# Reshaping a minibinder against the SUMO ligase NSE2

The binder covered an extended strand of its target, the E3 SUMO-protein ligase NSE2 from Strongyloidea, together with a neighbouring patch formed largely by loops. An exposed strand offers backbone hydrogen bonds to a partner strand, while such a patch presents a mixture of polar groups and nonpolar surface.

Target sequence: MEAPSEEAANDAADGEDMTVVEVVKSHKDPLGGGLIKDPVKSKYCGHVYDRTTLQQYIDDNRARRNACYQCPYSLCRSKKNMDMRDMVDCPEFLLS

Starting minibinder, 84 residues: SSKKMMIIVEHQDITIFTILDGNNFNIVVEHDGVIIMPFTASAEEAEAEVRKQFEEHRKKFGAEVKVLMDDTLEAVRKLKAAAQ

A model of the two together, with the target as the first chain:
């Protein structure tokens, strides 16, 4: 592995040097409520949400007149209203 | 110390590359490996430009736009601090 630590002056002799200062995997939930603490993954689109936040989102919107609670990721192609039964546990989301 | 510095933020299928090169930021947002919002700004104006770019593309990002913007602002601030 050519780790960034090898980009010291002696190893940075080539003409184009780039230091990767940090690689961050964001655990933020687009549905609000902050971070994804208990990750569940949609079988349909593969996006990940916090279980409690997702359940609340579905519950809140199911009672509304124009019951729209599809995937909140705007680049998602799924237009299906979400169902908790289509979610699988995704503990590996937190591991990286 | 005059080298390019980069922070990479992964937000599910979106990746944000924030690169400081001298006094200029190059910022690239990708979705599934495809560039969807590339832009540049001077280090002094970078936070304002980040806010402008994400607001102008709000329809593209929808609900996650604030999260992506906040992550990018944080990356800009960290790189500016690291460059001092």
């Amino acid at each position: 592995m050519e780790a960034p630590s090898e980009e010291a002056a002696n190893d940075a002799a080539d003409g184009e040097d780039m230091t990767v200062v940090e690689v961050v995997k964001s655990h933020k939930d687009p549905l609000g409520g902050g971070l994804i603490k208990d990750p569940v993954k949609s079988k349909y689109c593969g996006h990940v949400y916090d279980r409690t936040t997702l359940q609340q989102y579905i519950d809140d919107n199911r009672a509304r007149r124009n019951a729209c609670y599809q995937c909140p990721y705007s680049l998602c192609r799924s237009k299906k209203n979400m169902d908790m039964r289509d979610m699988v546990d995704c503990p590996e989301f937190l591991l990286s | 110390s005059s080298k390019k510095m980069m922070i990479i933020v992964e937000h599910q299928d979106i990746t944000i590359f924030t690169i400081l090169d001298g006094n200029n930021f190059n910022i690239v947002v990708e979705h599934d490996g495809v560039i969807i919002m590339p832009f540049t700004a001077s280090a002094e104006e970078a936070e304002a430009e980040v806010r402008k770019q994400f607001e102008e593309h709000r329809k593209k990002f929808g609900a996650e736009v604030k999260v992506l913007m906040d992550d990018t602002l944080e990356a800009v601030r960290k790189l500016k601090a690291a460059a001092q």

The binder's first strand paired with the target from Asp17 to Ser26. The loop that followed reached target His47, Val48 and Tyr73, and the binder's helices met target Val21, Glu22, Ser26, Lys28, Tyr73 and Ser74.

All structures and binding changes described here were computed by a predictive model, and none was measured. Each step tested a change against the reference, meaning the best design up to that point.

## 1. Methionine 5 to phenylalanine

As a result of changing methionine 5 to phenylalanine, predicted affinity was neither gained nor lost. On the binder's first strand, methionine had rested against target Val21, and the ring reached target Thr19 as well. Covering more surface brought no clear benefit, so methionine stayed.

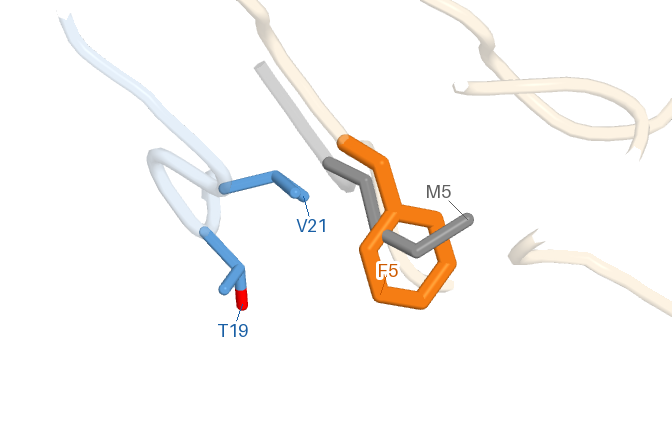
Methionine 5 (old side chain, gray) to phenylalanine (new, orange), with target Thr19 and Val21 in blue. The close-ups each come from a single predicted structure, whose polar contacts are dashed; only those that persist from model to model count as bonds in the text.

## 2. Lysine 59 to serine

The takeaway for lysine 59 to serine was that modelled binding held steady. In the binder's first helix, lysine had made no lasting target contact, and serine only grazed target Ser74. A backbone hydrogen bond appeared between binder Ala63 and target Pro72, apparently to little effect. The reference was unchanged.

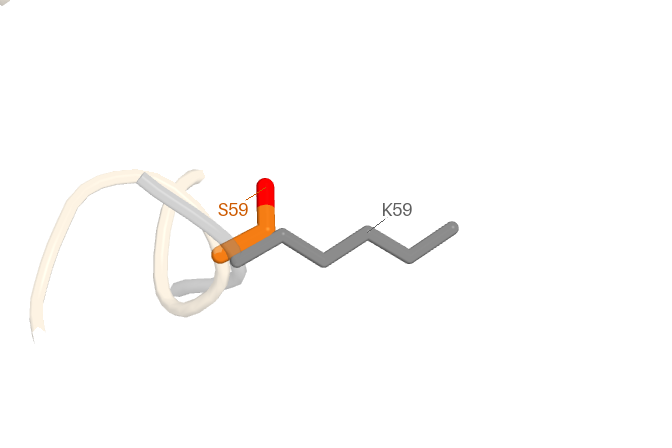
Lysine 59 to serine, with no target residue near enough to draw.

## 3. Isoleucine 36 to leucine

Changing isoleucine 36 to leucine boosted predicted affinity for the target. On the binder's fourth strand, isoleucine had only brushed target Leu75, whereas leucine settled against it. Leucine branches farther from the backbone, which may have suited this nonpolar neighbour. Binder His11 also gained packing and a hydrogen bond with target Tyr73, and binder Ala63 formed a backbone bond with target Pro72. This design became the reference.

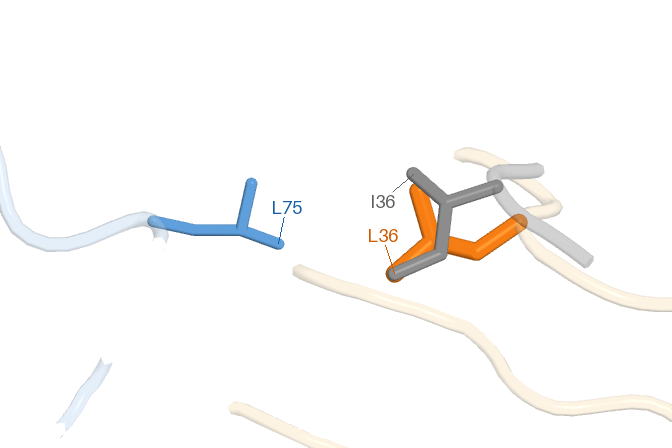
Isoleucine 36 to leucine, beside target Leu75.

## 4. Isoleucine 8 to arginine

With isoleucine 8 changed to arginine, computed affinity neither rose nor fell. This first-strand position kept its backbone bonds to target Glu22 and Val24 and its contact with Val23, but lost touch with Val20. Strands pair through main-chain atoms, which probably explains the tolerance for such different chemistry. Isoleucine was retained.

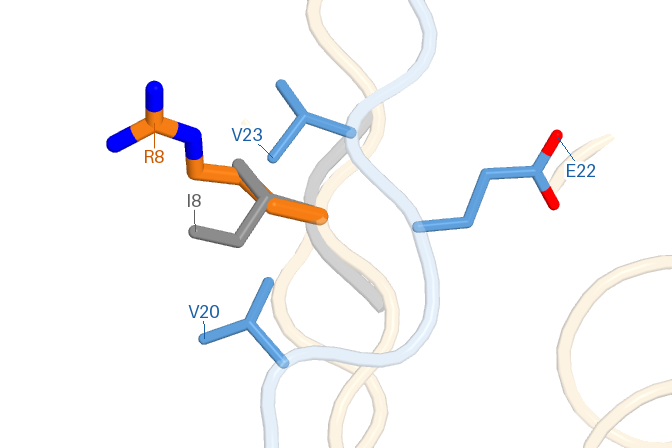
Isoleucine 8 to arginine, with target Val20, Glu22 and Val23.

## 5. Lysine 78 to arginine

For lysine 78 to arginine, the verdict was that predicted binding stayed level. Both side chains are positive, and both formed a salt bridge from the binder's second helix to target Glu22. The bond between binder Ala63 and target Pro72 disappeared without evident cost. The reference kept lysine.

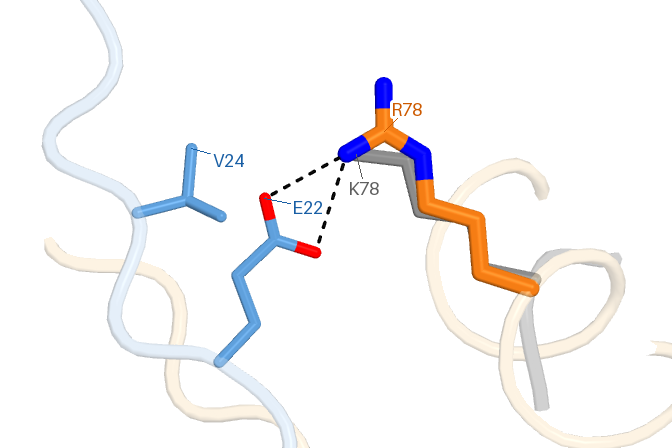
Lysine 78 to arginine, near target Glu22 and Val24.

## 6. Glutamine 12 to tryptophan

Changing glutamine 12 to tryptophan compromised predicted affinity. From the loop after the binder's first strand, glutamine had hydrogen-bonded to target Tyr73 and the backbone of Val48. Tryptophan spread onto target Gly46 and Phe93 and bonded to His47, but gave up both original bonds. Among other shifts, binder His11 and Lys60 lost their bonds to target Tyr73 and Ser74, respectively.

Glutamine's amide can both donate and accept hydrogen bonds, whereas tryptophan's ring nitrogen only donates. A polar fit may therefore have mattered more here than extra coverage. Glutamine stayed.

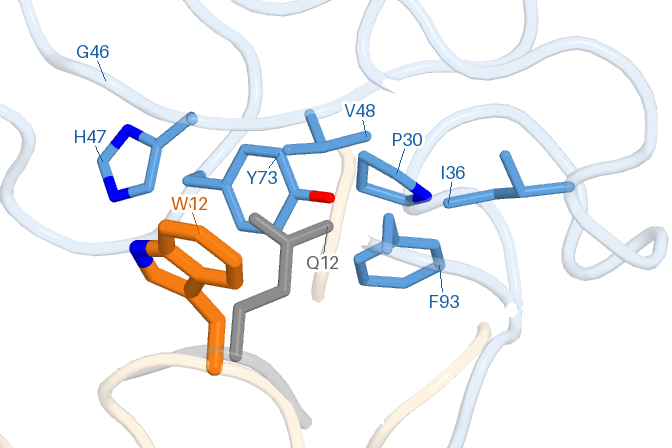
Glutamine 12 to tryptophan, among target residues including Gly46, His47, Val48, Tyr73 and Phe93.

## 7. Aspartate 71 to methionine

Changing aspartate 71 to methionine resulted in neither gain nor loss of modelled affinity. In the binder's second helix, aspartate had made a hydrogen bond to target Ser26 and a salt bridge to Lys28. Methionine instead lay against target Val24 and Ser26, perhaps compensating through packing. Binder His11 and Lys60 lost the same bonds as in step 6, so those losses alone seem unlikely to explain that setback. The change was not kept.

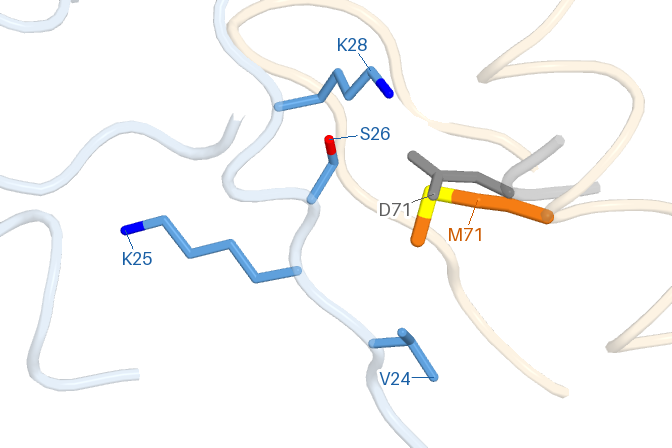
Aspartate 71 to methionine, with target Val24, Lys25, Ser26 and Lys28.

## 8. Methionine 6 to alanine

The takeaway for methionine 6 to alanine was that predicted binding held firm. Shortening this first-strand side chain removed its contact with target Met18 but preserved the backbone bonds to target Thr19 and Val21. As at binder position 8, the main chain seemed to be what counted. Methionine remained in the reference.

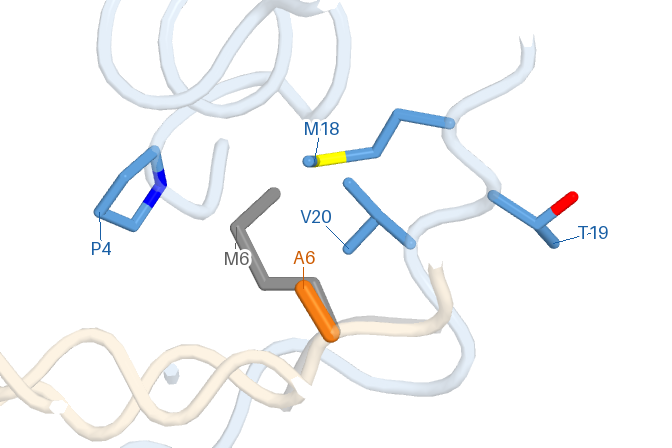
Methionine 6 to alanine, with target Pro4, Met18, Thr19 and Val20.

## 9. Phenylalanine 17 to tryptophan

Changing phenylalanine 17 to tryptophan spared computed affinity. Phenylalanine, on the binder's second strand, had no consistent partner in the target, while the larger ring reached target Pro4. That residue lies near the chain's end, where mobility may make a contact worth little. The reference stood.

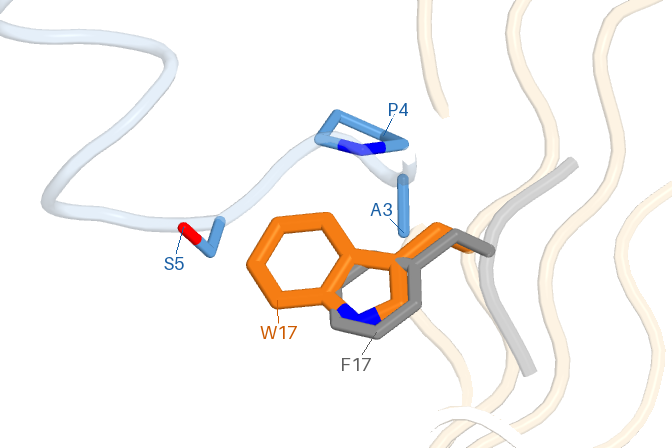
Phenylalanine 17 to tryptophan, near target Ala3, Pro4 and Ser5.

## 10. Isoleucine 14 to tyrosine

As a result of changing isoleucine 14 to tyrosine, the design gained predicted affinity. Both side chains leaned on target Tyr73 from the binder's second strand, and binder His11 lost contact with target Lys28. An aromatic ring may fit better against another, but the contacts themselves did not explain the gain. Tyr14 joined Leu36 in the new reference.

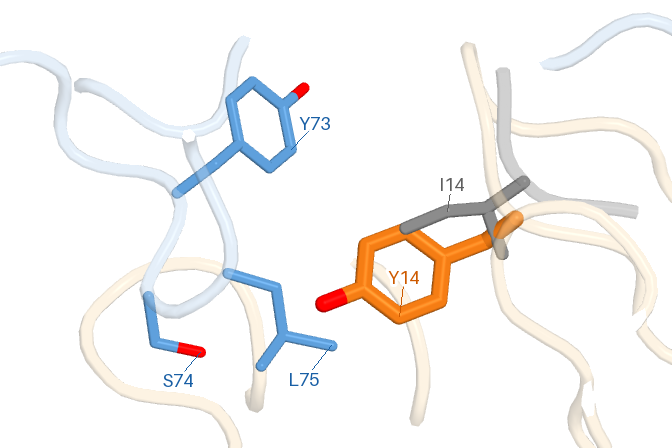
Isoleucine 14 to tyrosine, beside target Tyr73, Ser74 and Leu75.

## 11. Aspartate 71 to alanine

For aspartate 71 to alanine, the upshot was that modelled binding deteriorated. Alanine lost the links to target Ser26 and Lys28 and made none of its own. Binder Glu74 also lost its salt bridge to target Lys28, while binder His11 gained a bond to target Ser26 but stopped packing against Tyr73. Since methionine had been tolerated, this helix position seemed to need some hold on the target, whether polar or nonpolar. Aspartate stayed.

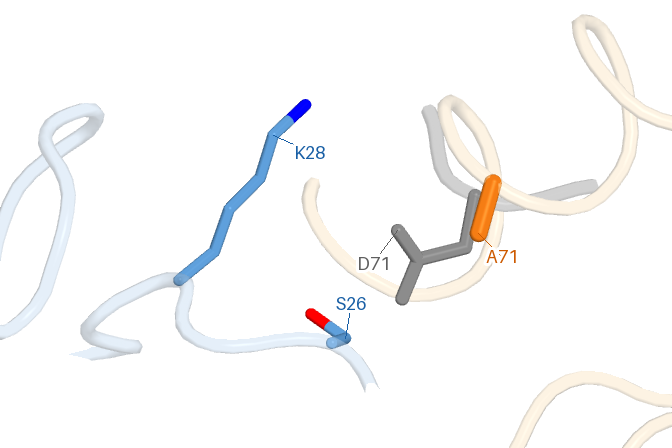
Aspartate 71 to alanine, with target Ser26 and Lys28.

## 12. Lysine 78 to aspartate

Changing lysine 78 to aspartate left predicted affinity intact. The second helix's salt bridge to target Glu22 gave way to neighbouring negative charges, which would ordinarily repel. With arginine and aspartate both tolerated, this pairing probably contributed little, perhaps because water would screen it. Lysine was retained.

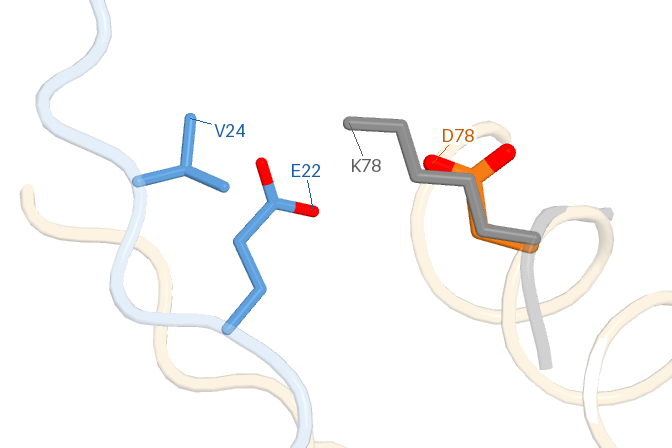
Lysine 78 to aspartate, near target Glu22 and Val24.

## 13. Valine 67 to isoleucine

After valine 67 was changed to isoleucine, expected affinity was neither gained nor lost. The slightly longer side chain, in the binder's second helix, kept its contact with target Lys28 and extended to Pro30. The added packing apparently counted for little, and valine stayed.

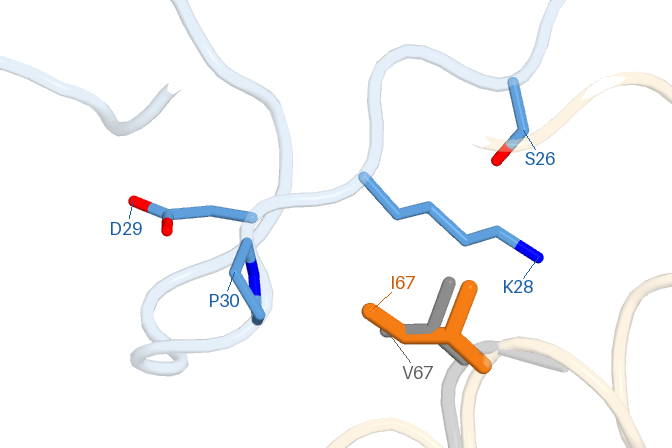
Valine 67 to isoleucine, with target Ser26, Lys28, Asp29 and Pro30.

## 14. Isoleucine 19 to proline

The verdict on isoleucine 19 to proline was that computed binding held steady. This second-strand position nearly lost touch with target Met18. Binder Lys4 lost its backbone bond to target Asp17, and binder Ile7 and Leu79 left target Val21. New contacts with target Ser26 and Lys28 may have compensated. Proline lacks a backbone amide hydrogen and often disrupts strands, so this tolerance deserves caution. It was not carried forward.

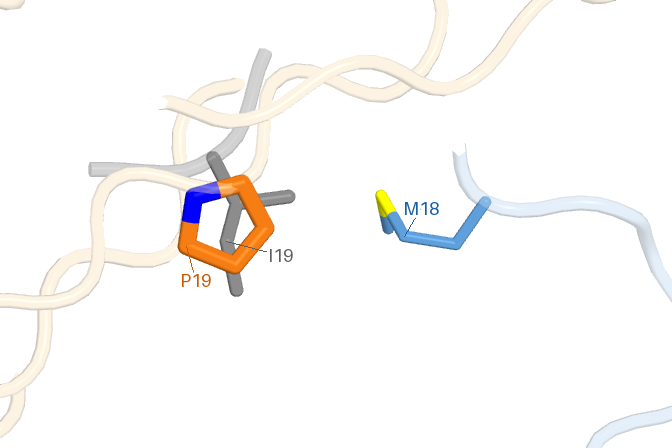
Isoleucine 19 to proline, beside target Met18.

## 15. Methionine 6 to valine

Changing methionine 6 to valine preserved predicted affinity. Valine, a natural fit for strands, kept the contact with target Met18 and the backbone bonds to Thr19 and Val21. Binder Ile19 lost touch with target Met18, while binder Asp70 met target Lys28. Like alanine, valine suggested that this side chain's size mattered little. The reference was unchanged.

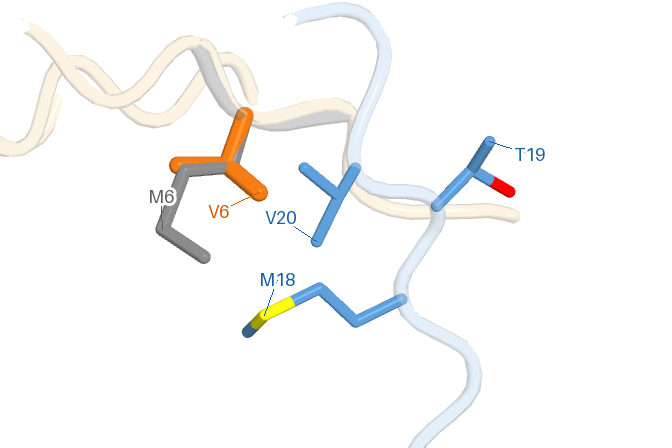
Methionine 6 to valine, with target Met18, Thr19 and Val20.

## 16. Lysine 4 to tyrosine

With lysine 4 changed to tyrosine, modelled affinity neither grew nor shrank. At the start of the binder's first strand, a hydrogen bond replaced the salt bridge to target Glu16, while backbone pairing and contact with target Met18 persisted. Binder Ser1 and Ser2 picked up target Gly15 and Asp17, respectively, without evident benefit. Lysine stayed.

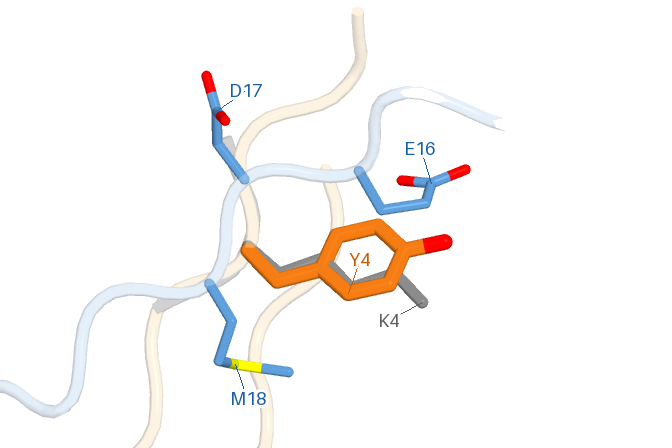
Lysine 4 to tyrosine, with target Glu16, Asp17 and Met18.

## 17. Glutamate 64 to tyrosine

The takeaway for glutamate 64 to tyrosine was that predicted binding deteriorated sharply. From the binder's second helix, glutamate had hydrogen-bonded to both the backbone and side chain of target Ser74. Tyrosine still touched target Tyr73 and reached Pro30, but made neither bond. Binder His11 also lost its packing and hydrogen bond with target Tyr73. The ring probably could not replace the carboxylate's paired acceptor oxygens, and may have crowded its neighbours. Glutamate was retained.

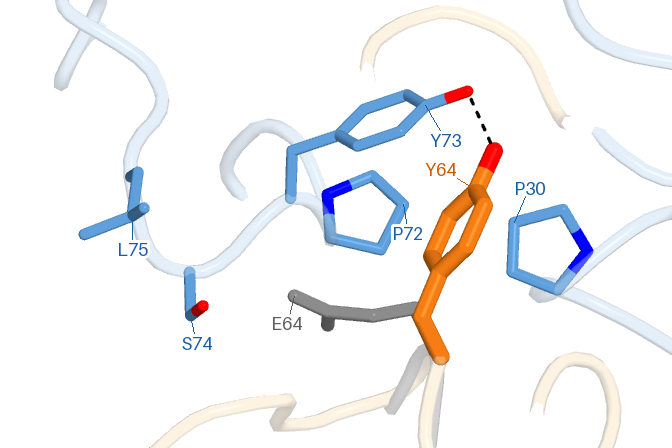
Glutamate 64 to tyrosine, with target Pro30, Pro72, Tyr73, Ser74 and Leu75.

## 18. Lysine 60 to arginine

Changing lysine 60 to arginine spared expected affinity. This position in the binder's first helix bonded to target Ser74 through its own backbone, which either residue could supply. Binder Asp70 gained contact with target Lys28, and binder Ile8 lost contact with target Val20. The reference kept lysine.

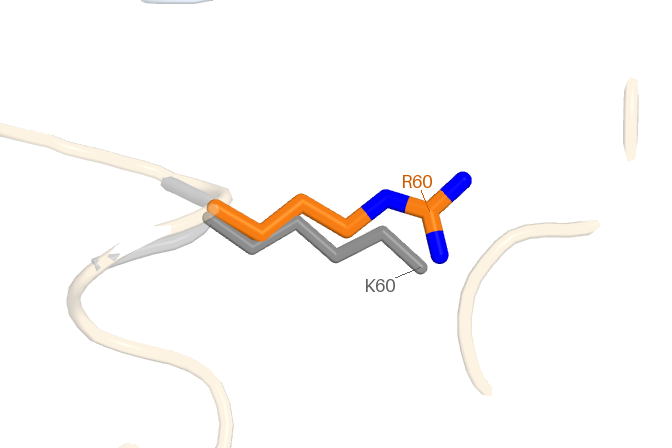
Lysine 60 to arginine, with no target residue close enough to show.

## 19. Valine 9 to isoleucine

As a result of changing valine 9 to isoleucine, predicted affinity was neither gained nor lost. On the binder's first strand, valine had sat against target Val24, whereas isoleucine only skimmed target Val24 and Ser26. The looser contact had no apparent cost, and valine stayed.

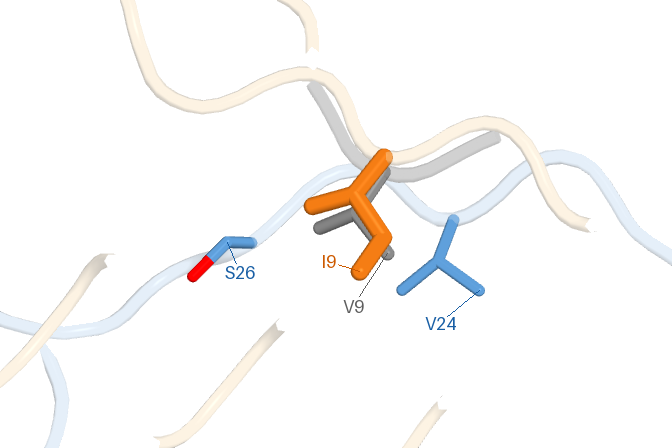
Valine 9 to isoleucine, near target Val24 and Ser26.

## The final design

The best design carried isoleucine 36 to leucine and isoleucine 14 to tyrosine. Its predicted binding was far better than the starting design's, and its interface was modelled with confidence.

Final sequence: SSKKMMIIVEHQDYTIFTILDGNNFNIVVEHDGVILMPFTASAEEAEAEVRKQFEEHRKKFGAEVKVLMDDTLEAVRKLKAAAQ

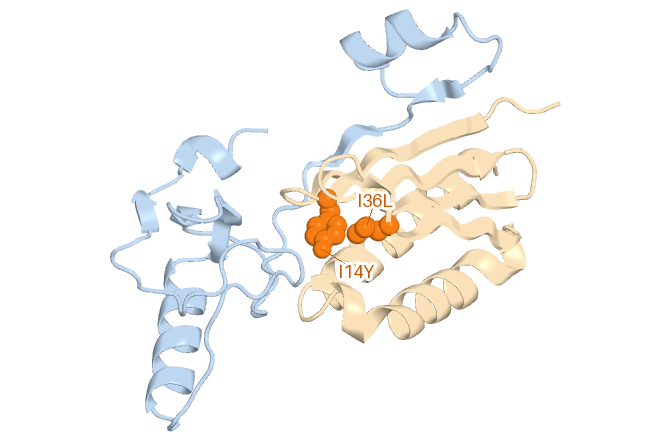
The final complex, with the target pale blue, the binder pale orange and the side chains that differ from the start as orange spheres.

## What this target wants from a binder

The predictions favored a binder strand paired with target Asp17 to Ser26 through the backbone of binder positions 4, 6, 8 and 10. Every side-chain change tried on that strand was tolerated, but none helped.

Side chains mattered most around target Tyr73, Ser74 and Leu75. There the predictions favored leucine at binder position 36 against target Leu75, and tyrosine at binder position 14 against target Tyr73. They also favored keeping the hydrogen bonds of binder Gln12 with target Val48 and Tyr73, and of binder Glu64 with target Ser74. Packing between binder His11 and target Tyr73 tended to accompany better outcomes, although His11 itself was never varied. Binder position 71 seemed to need a side chain that reached the target near Ser26, as aspartate and methionine did, while the charge at binder position 78 made little difference.

The choices to avoid, by these predictions, were trimming binder position 71 to alanine and trading hydrogen bonds for aromatic bulk at binder position 12 or, above all, position 64.